# Nanobody mutations at the ComEA interface

The target is competence protein ComEA from an unclassified Bermanella.

Target sequence: MLFTIRLKRLSLCLLATMLCSMPVLAQTDDQNDAQPSAQPASKSTQVDINTANEAQLSQLSQVGKKKAQEIIRHRELNGPFKTVEDLVKVKGIGQNTLEKNRGRLLAGQ

Starting nanobody, numbered sequentially along the chain: QVQLQESGGGLVQAGGSLRLSCAASGSTSGIVRMGWYRQAPGKQRELLASIYAGGNKNYADSVKDRFTISRDNAKNTVYLQINSLKPEDTAVYYCNSRKLEGVTTVSDYWGQGTQVTVSS

Predicted starting complex, target first:
Amino acid sequence: MLFTIRLKRLSLCLLATMLCSMPVLAQTDDQNDAQPSAQPASKSTQVDINTANEAQLSQLSQVGKKKAQEIIRHRELNGPFKTVEDLVKVKGIGQNTLEKNRGRLLAGQ
Amino acid sequence: QVQLQESGGGLVQAGGSLRLSCAASGSTSGIVRMGWYRQAPGKQRELLASIYAGGNKNYADSVKDRFTISRDNAKNTVYLQINSLKPEDTAVYYCNSRKLEGVTTVSDYWGQGTQVTVSS
Repeated sequence: MLFTIRLKRLSLCLLATMLCSMPVLAQTDDQNDAQPSAQPASKSTQVDINTANEAQLSQLSQVGKKKAQEIIRHRELNGPFKTVEDLVKVKGIGQNTLEKNRGRLLAGQ
Repeated sequence: QVQLQESGGGLVQAGGSLRLSCAASGSTSGIVRMGWYRQAPGKQRELLASIYAGGNKNYADSVKDRFTISRDNAKNTVYLQINSLKPEDTAVYYCNSRKLEGVTTVSDYWGQGTQVTVSS
């Protein structure tokens, strides 16, 4: 590792010829092209109600932090859910919430 | 904080029965699940049966028709009745308890195990 005296003084003054200009931004986010192709599916990643953590459970529609914690508490006190339909046994989760999420739920063993 | 003591193992002839006990002591408030596992030489530890604070019981398919878990809440003790024993049931049997320590934080506690040996 070498110490080099700062030589920048020589070149700084005027060169900023900047070049500038660039169309730097133009490409900033081309991903837009790739983007939206997709996904009909609001089908996001499946959520396994027997193994998912609070953050994963909070991705479910109408399931916030408190309901996610209630899901976890229920499975700790009563054991794994046998079916996704058993989710309605959790405090604050009714049939409407189950149906809104049904395509994204698993009850793994 | 939770101490588990297994008992009831030993040598038994094939076709026989044993009743294993697991007494929990220490800071047992908040235990949500107790269960039994076994580990035979050269094999991974396997879950056999669980009993939850809510009353539900679970069994592995391999033992569900021969093993029964039960609990005496007054003694913080769970039992495993193991019937129609086969030489393949020879293993160290471990008790486990799961305790809910916070809103969603859990801890597992293990006993030292009790040997079950089934002679043919």

All structures and outcomes here are computational predictions, judged at the binding interface rather than measured.

## CDR2 beside target Leu77

Binder Ala53 only grazes target Leu77. What does Ala53Arg do?

Prediction: Binding is reduced in the model. The nanobody shifts, yet arginine makes no more contact with Leu77 than alanine does, so it probably adds bulk and charge without finding a partner. The starting design remains the parent sequence, the best so far and the basis for the next variant.

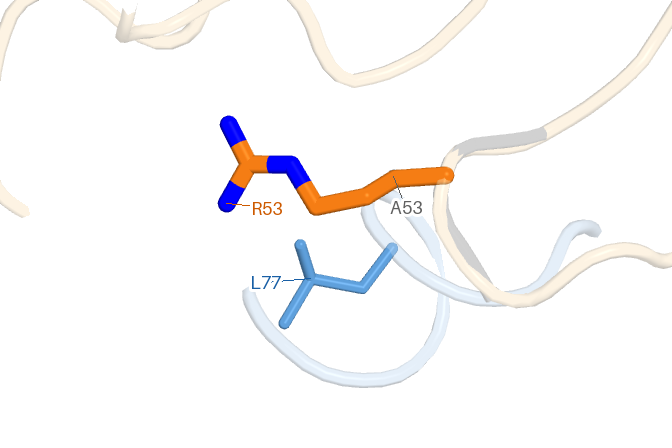
Ala53Arg beside target Leu77, with the old side chain gray, the new one orange and the target blue. Only one of the repeated predictions is pictured each time, with dashes for its possible hydrogen bonds; the description keeps to bonds found in a majority of the models.

The backbone of binder Gly54 hydrogen-bonds to that of target Leu77. How does Gly54Asp fare?

Prediction: Modelled binding is greatly reduced, and the variant has no reliable placement on the target. Leu77 lies near the end of a helix, where exposed carbonyl oxygens may make a negative side chain unwelcome.

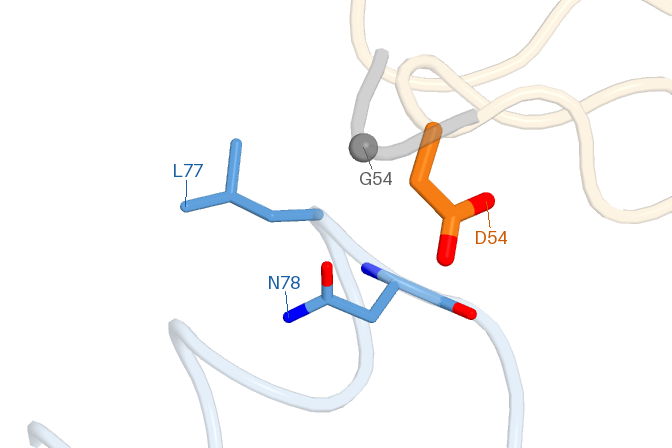
Gly54Asp with target Leu77 and Asn78.

## CDR3 facing target Glu76

Binder Arg98 forms a salt bridge with target Glu76, and binder Val106 rests against the same residue. What follows from Arg98Pro with Val106Pro?

Prediction: Computed binding is sharply reduced, and no dependable complex emerges. Proline cannot form the salt bridge, and either proline could distort CDR3, but their effects cannot be separated.

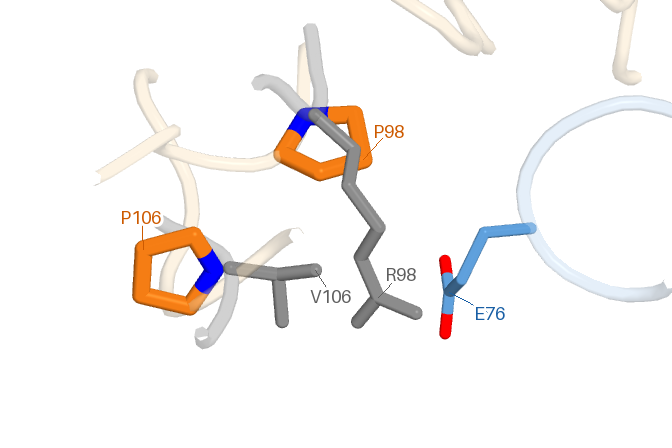
Arg98Pro and Val106Pro overlaid on the parent pose near target Glu76.

Binder Val103 lies against target Gln69. What if Val103Tyr accompanies Arg98His, at the binder position that pairs with target Glu76?

Prediction: The pair greatly reduces predicted binding, leaving the docking uncertain. Histidine is shorter than arginine and mostly neutral, so it is probably a poor partner for Glu76, although the bulky tyrosine may also contribute.

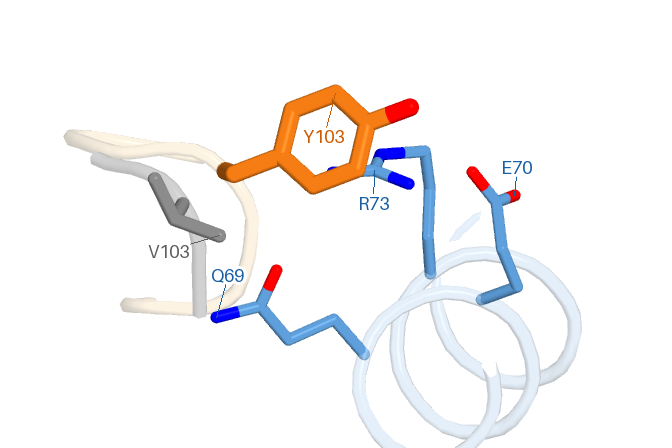
Val103Tyr overlaid on the parent pose with target Gln69, Glu70 and Arg73.

What happens when Arg98Leu alone replaces the binder's salt-bridge partner for target Glu76?

Prediction: Expected binding is greatly reduced, with no convincing bound arrangement. This single mutation isolates position 98 and suggests that a hydrophobic side chain cannot substitute for arginine's charge and reach.

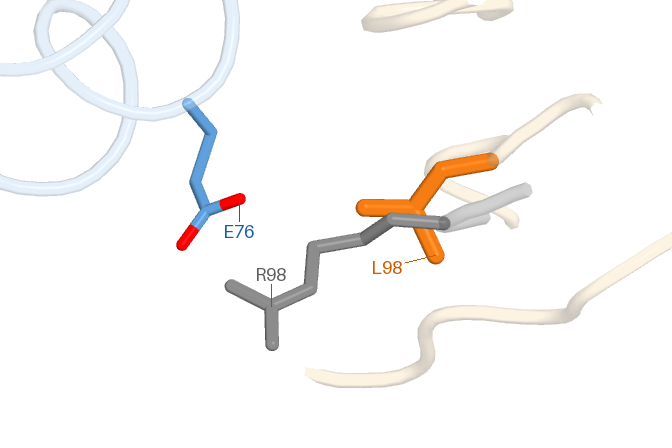
Arg98Leu opposite target Glu76.

## CDR2 at the helix end, with neighbouring CDR3 sites

Binder Gly54 meets target Leu77 through its backbone. What is the effect of Gly54Tyr?

Prediction: Modelled binding is essentially unchanged, so the parent sequence stays. Tyrosine keeps the hydrogen bond and leans on target Leu77 and Asn78, but the pose shifts and binder Tyr52 loses contact with Leu77. The gain and loss may cancel.

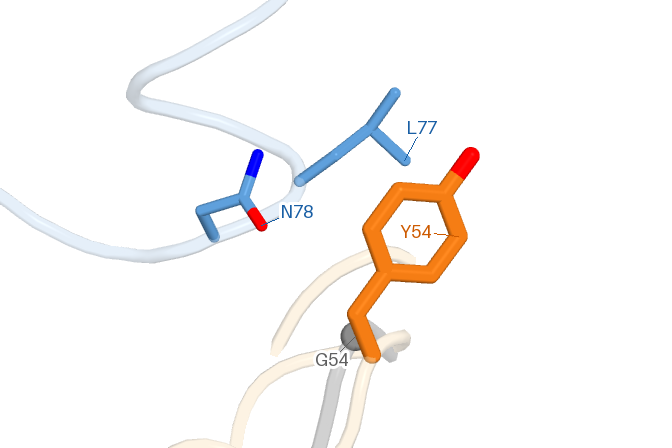
Gly54Tyr with target Leu77 and Asn78.

Binder Asn56 hydrogen-bonds to the backbone of target Asn78. How does Asn56Asp compare?

Prediction: There is a large reduction in computed binding, and the nanobody cannot be placed with confidence. Aspartate has a similar shape but lacks the amide donor, so it may present a negative charge to a backbone oxygen.

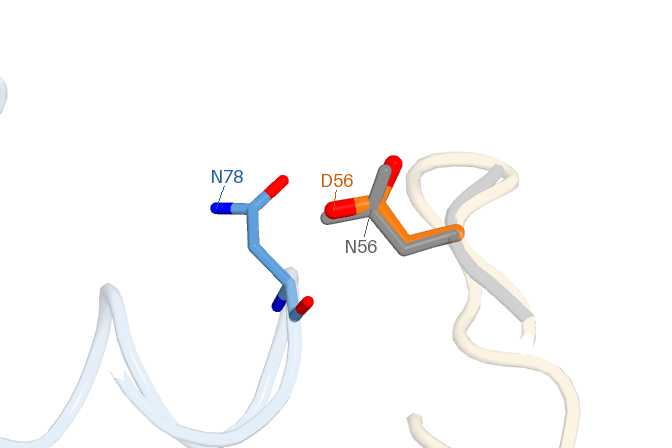
Asn56Asp overlaid on the parent pose beside target Asn78.

Binder Gly54 bonds to target Leu77, while binder Val106 touches target Glu76. What do Gly54Tyr and Val106Thr do together?

Prediction: Binding is predicted to improve, and both mutations enter the parent sequence. In a shifted pose, Tyr54 keeps the backbone bond and contacts target Leu77 and Asn78, while binder Asn56 also settles against Asn78. Thr106 stays on Glu76, where its hydroxyl may suit the polar surroundings. Since Gly54Tyr alone is neutral, threonine appears to make the difference, either independently or with the tyrosine.

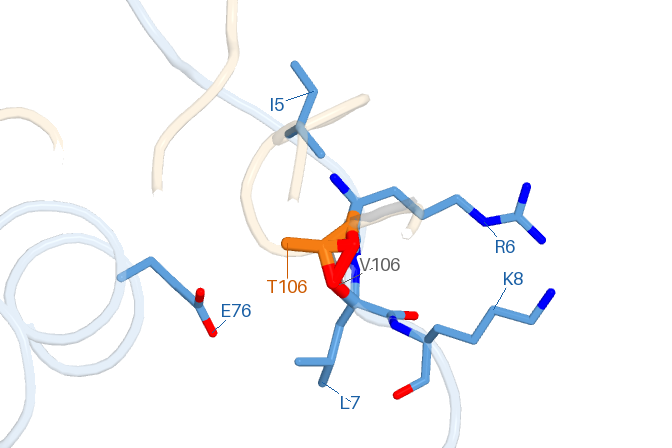
Val106Thr with target Glu76 and Ile5 through Lys8.

Binder Tyr52 spans target Leu77, Asn78, Gly79 and Pro80, and binder Thr106 adjoins target Glu76. What comes of Tyr52Leu with Thr106Gln?

Prediction: Computed binding is greatly reduced, without a trustworthy pose. Leucine may cover the turn after the helix less well than a flat ring, or glutamine may be too long for its site.

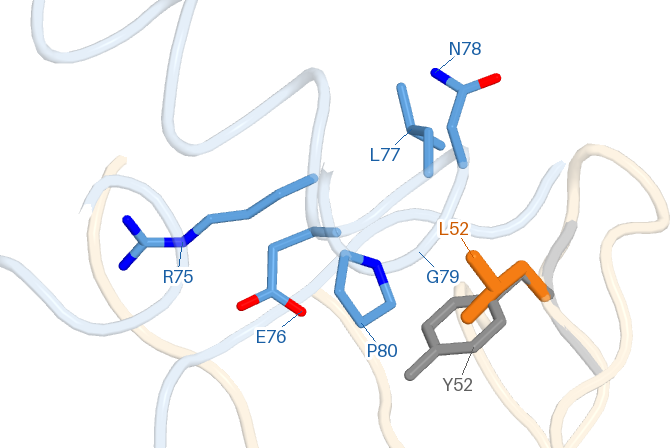
Tyr52Leu overlaid on the parent pose with target Arg75 through Pro80.

Binder Tyr54 contacts target Leu77 and Asn78, whereas binder Asn58 just brushes target Pro80. How does a variant with Tyr54Arg and Asn58Ile fare?

Prediction: Modelled binding is improved, and this variant becomes the parent sequence. Arg54 preserves the packing and the backbone bond to Leu77. The pose shifts, Ile58 finds no consistent partner, and binder Asn56 loses its packing against Asn78. These contacts do not explain the gain, and neither mutation can be credited alone.

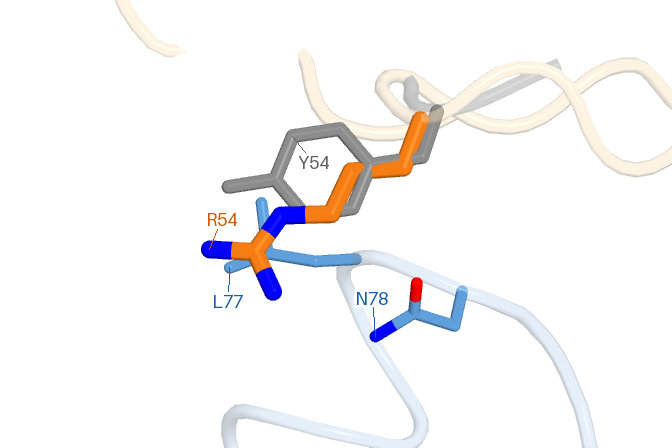
Tyr54Arg with target Leu77 and Asn78.

Binder Tyr52 covers target Leu77 through Pro80, and binder Asn56 bonds to the backbone of target Asn78. What results from Tyr52Phe with Asn56Leu?

Prediction: Together they reduce predicted binding. The nanobody moves, with Phe52 retaining target Asn78 through Pro80 but leaving Leu77. Leu56 touches target Gly79 instead of forming the hydrogen bond. Both mutations remove polar groups, and the new packing apparently fails to compensate.

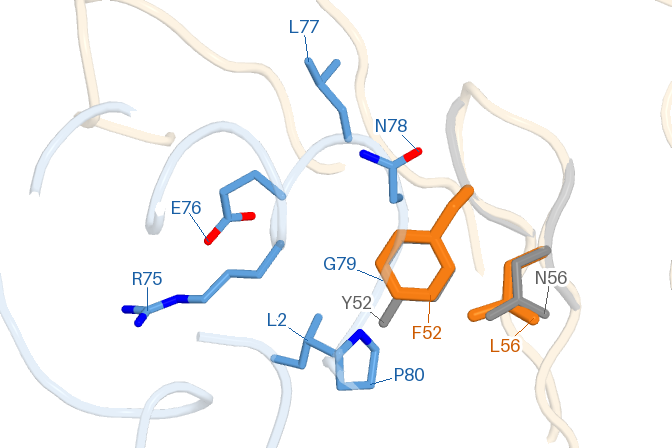
Tyr52Phe and Asn56Leu with target Leu2 and Arg75 through Pro80.

With binder Tyr52 across target Leu77 through Pro80 and binder Val103 against target Gln69, what do Tyr52Ile and Val103Thr do?

Prediction: Expected binding is sharply reduced, and the binding geometry is unresolved. This fits a preference for a ring at position 52, although each variant that removes it also carries another mutation.

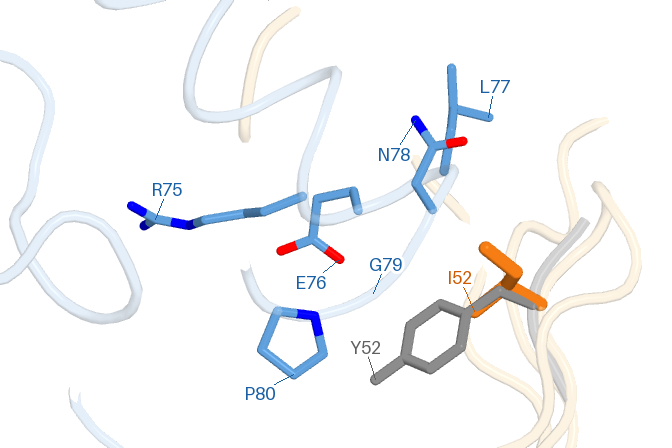
Tyr52Ile overlaid on the parent pose with target Arg75 through Pro80.

## CDR3 along the target helix

Binder Leu100 makes only glancing contact with target Arg73. What does Leu100Phe change?

Prediction: Computed binding is improved, and Phe100 joins the parent sequence. Its ring lies against target Arg73, Glu76 and Leu77, and in the adjusted pose binder Val103 gains a backbone hydrogen bond to Arg73. The broader side chain probably covers a helix surface that leucine scarcely reaches, including the nonpolar stems of the charged residues.

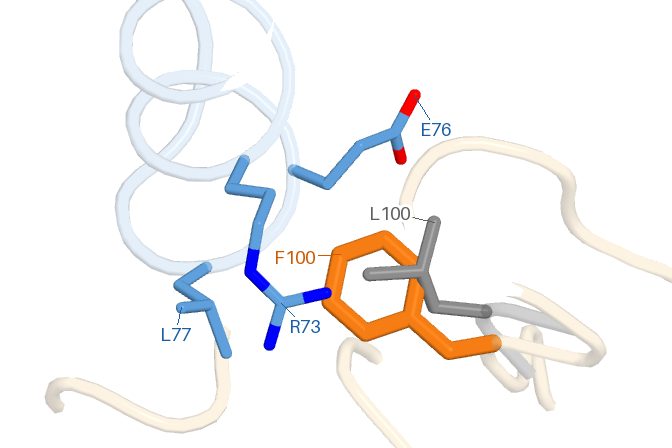
Leu100Phe with target Arg73, Glu76 and Leu77.

Binder Thr106 sits against the acidic target residue Glu76. What is the effect of Thr106Lys?

Prediction: Modelled binding is greatly reduced. Lysine keeps the contact and adds a salt bridge to Glu76, but the pose shifts. Binder Phe100 loses target Leu77, and binder Val103 loses its hydrogen bond to target Arg73. Accommodating the long side chain seems to cost more than the charge pair returns.

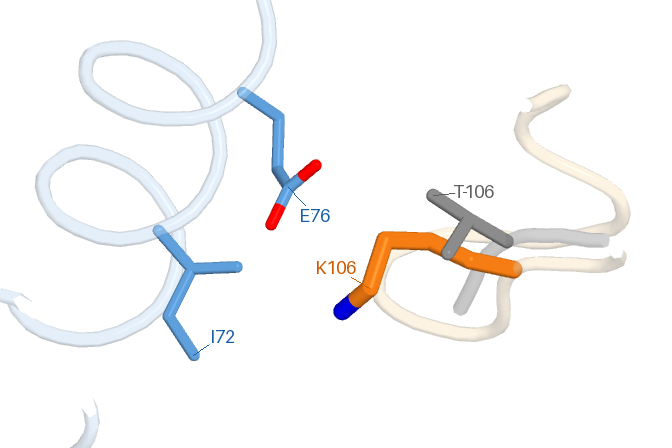
Thr106Lys with target Ile72 and Glu76.

Binder Arg98 still pairs with target Glu76. How does Arg98Leu fare in the present parent sequence?

Prediction: Once again, predicted binding is greatly reduced. Leucine hardly reaches Glu76, and binder Thr106 loses its contact there as the nanobody shifts. The accumulated mutations apparently cannot make up for the salt bridge.

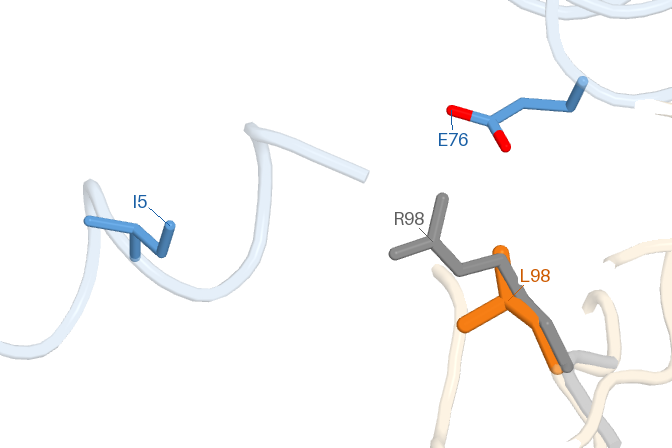
Arg98Leu with target Ile5 and Glu76.

## CDR1 and its neighbouring loops

Binder Arg33 has no consistent target contact, while binder Arg54 bonds to target Leu77 and rests on Leu77 and Asn78. What follows from Arg33Ala with Arg54Val?

Prediction: Computed binding is sharply reduced. Val54 keeps the packing but loses the backbone bond, and binder Tyr52 trades target Pro80 for Glu76. Valine branches close to the backbone and may disfavor the required loop shape, though an indirect role for Arg33 is also possible.

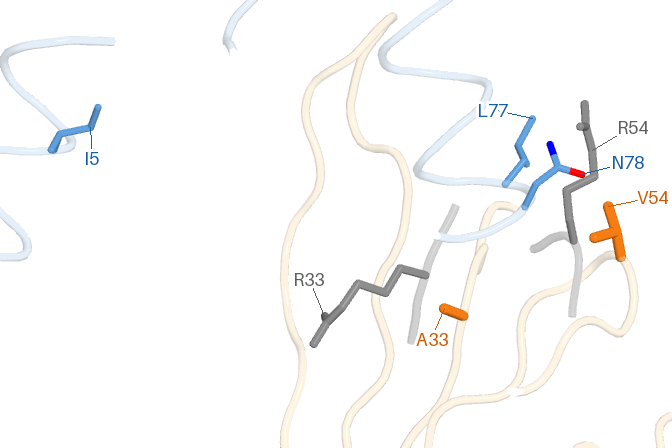
Arg33Ala and Arg54Val with target Ile5, Leu77 and Asn78.

What if Arg98Thr places a small polar residue where the binder's arginine pairs with target Glu76?

Prediction: Binding is reduced in the model, though less severely than with leucine. Thr98 only skims Glu76, and binder Thr106 loses contact with it. However, binder Arg33 now forms a salt bridge to Glu76 and binder Tyr52 moves against it, which may partly compensate.

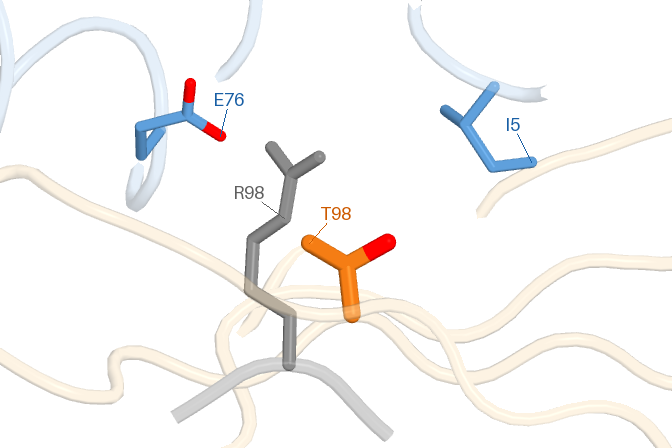
Arg98Thr with target Ile5 and Glu76.

In the parent sequence, Arg33 lacks a steady target partner and Gly102 lightly touches target Arg73. What do Arg33Phe and Gly102Phe do?

Prediction: This variant shows reduced computed binding. Binder Phe33 reaches target Phe3, but Phe102 makes no lasting contact. Binder Val103 loses its hydrogen bond to Arg73, and binder Thr106 leaves target Glu76. Replacing glycine may restrict CDR3, although either mutation could be responsible.

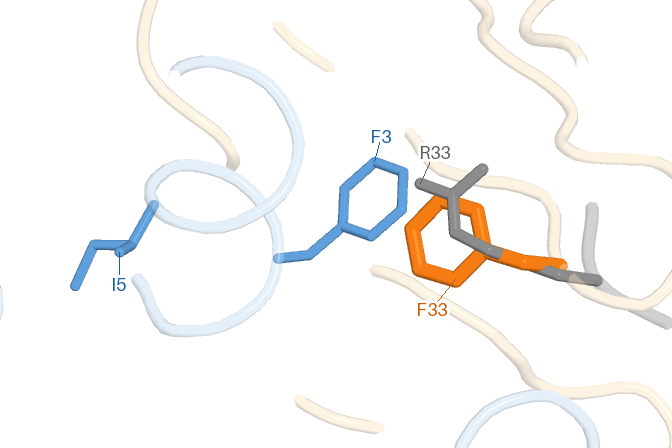
Arg33Phe with target Phe3 and Ile5.

## The whole interface

The best design carries Gly54Arg, Asn58Ile, Leu100Phe and Val106Thr, and its predicted binding is greatly improved over the start.

Final sequence: QVQLQESGGGLVQAGGSLRLSCAASGSTSGIVRMGWYRQAPGKQRELLASIYARGNKIYADSVKDRFTISRDNAKNTVYLQINSLKPEDTAVYYCNSRKFEGVTTTSDYWGQGTQVTVSS

Its interface is modelled with confidence. In this complex, binder Ala53 also makes a backbone hydrogen bond with target Leu77, and binder Ile58 rests against target Pro80.

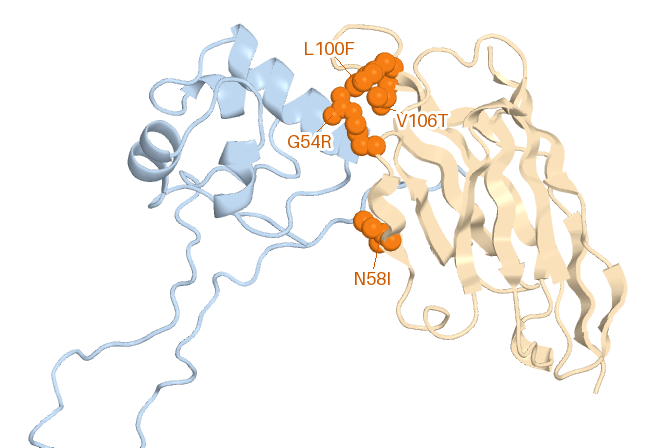
The final complex, with the target pale blue, the binder pale orange and side chains that differ from the start as orange spheres.

The predictions favor a binder that follows the target helix from Gln69 to Asn78 and covers the turn at Gly79 and Pro80. In CDR3, that means Arg98 for the salt bridge to target Glu76, aromatic Phe100 across the helix, and small, polar Thr106, with Val103 and Thr104 near target Gln69. In CDR1, Val32 supplies nonpolar contact with target Glu76 and Leu77. In CDR2, the predictions favor the amide of Asn56, probably the ring of Tyr52, and a residue at 54, such as arginine or tyrosine, that preserves the backbone bond to target Leu77.

They argue against replacing binder Arg98, or introducing aspartate at 54 or 56, arginine at 53 or lysine at 106. Paired mutations also cast doubt on CDR3 prolines, valine at 54 and bulk at 102. Added contacts appear most useful when they leave the existing ones intact.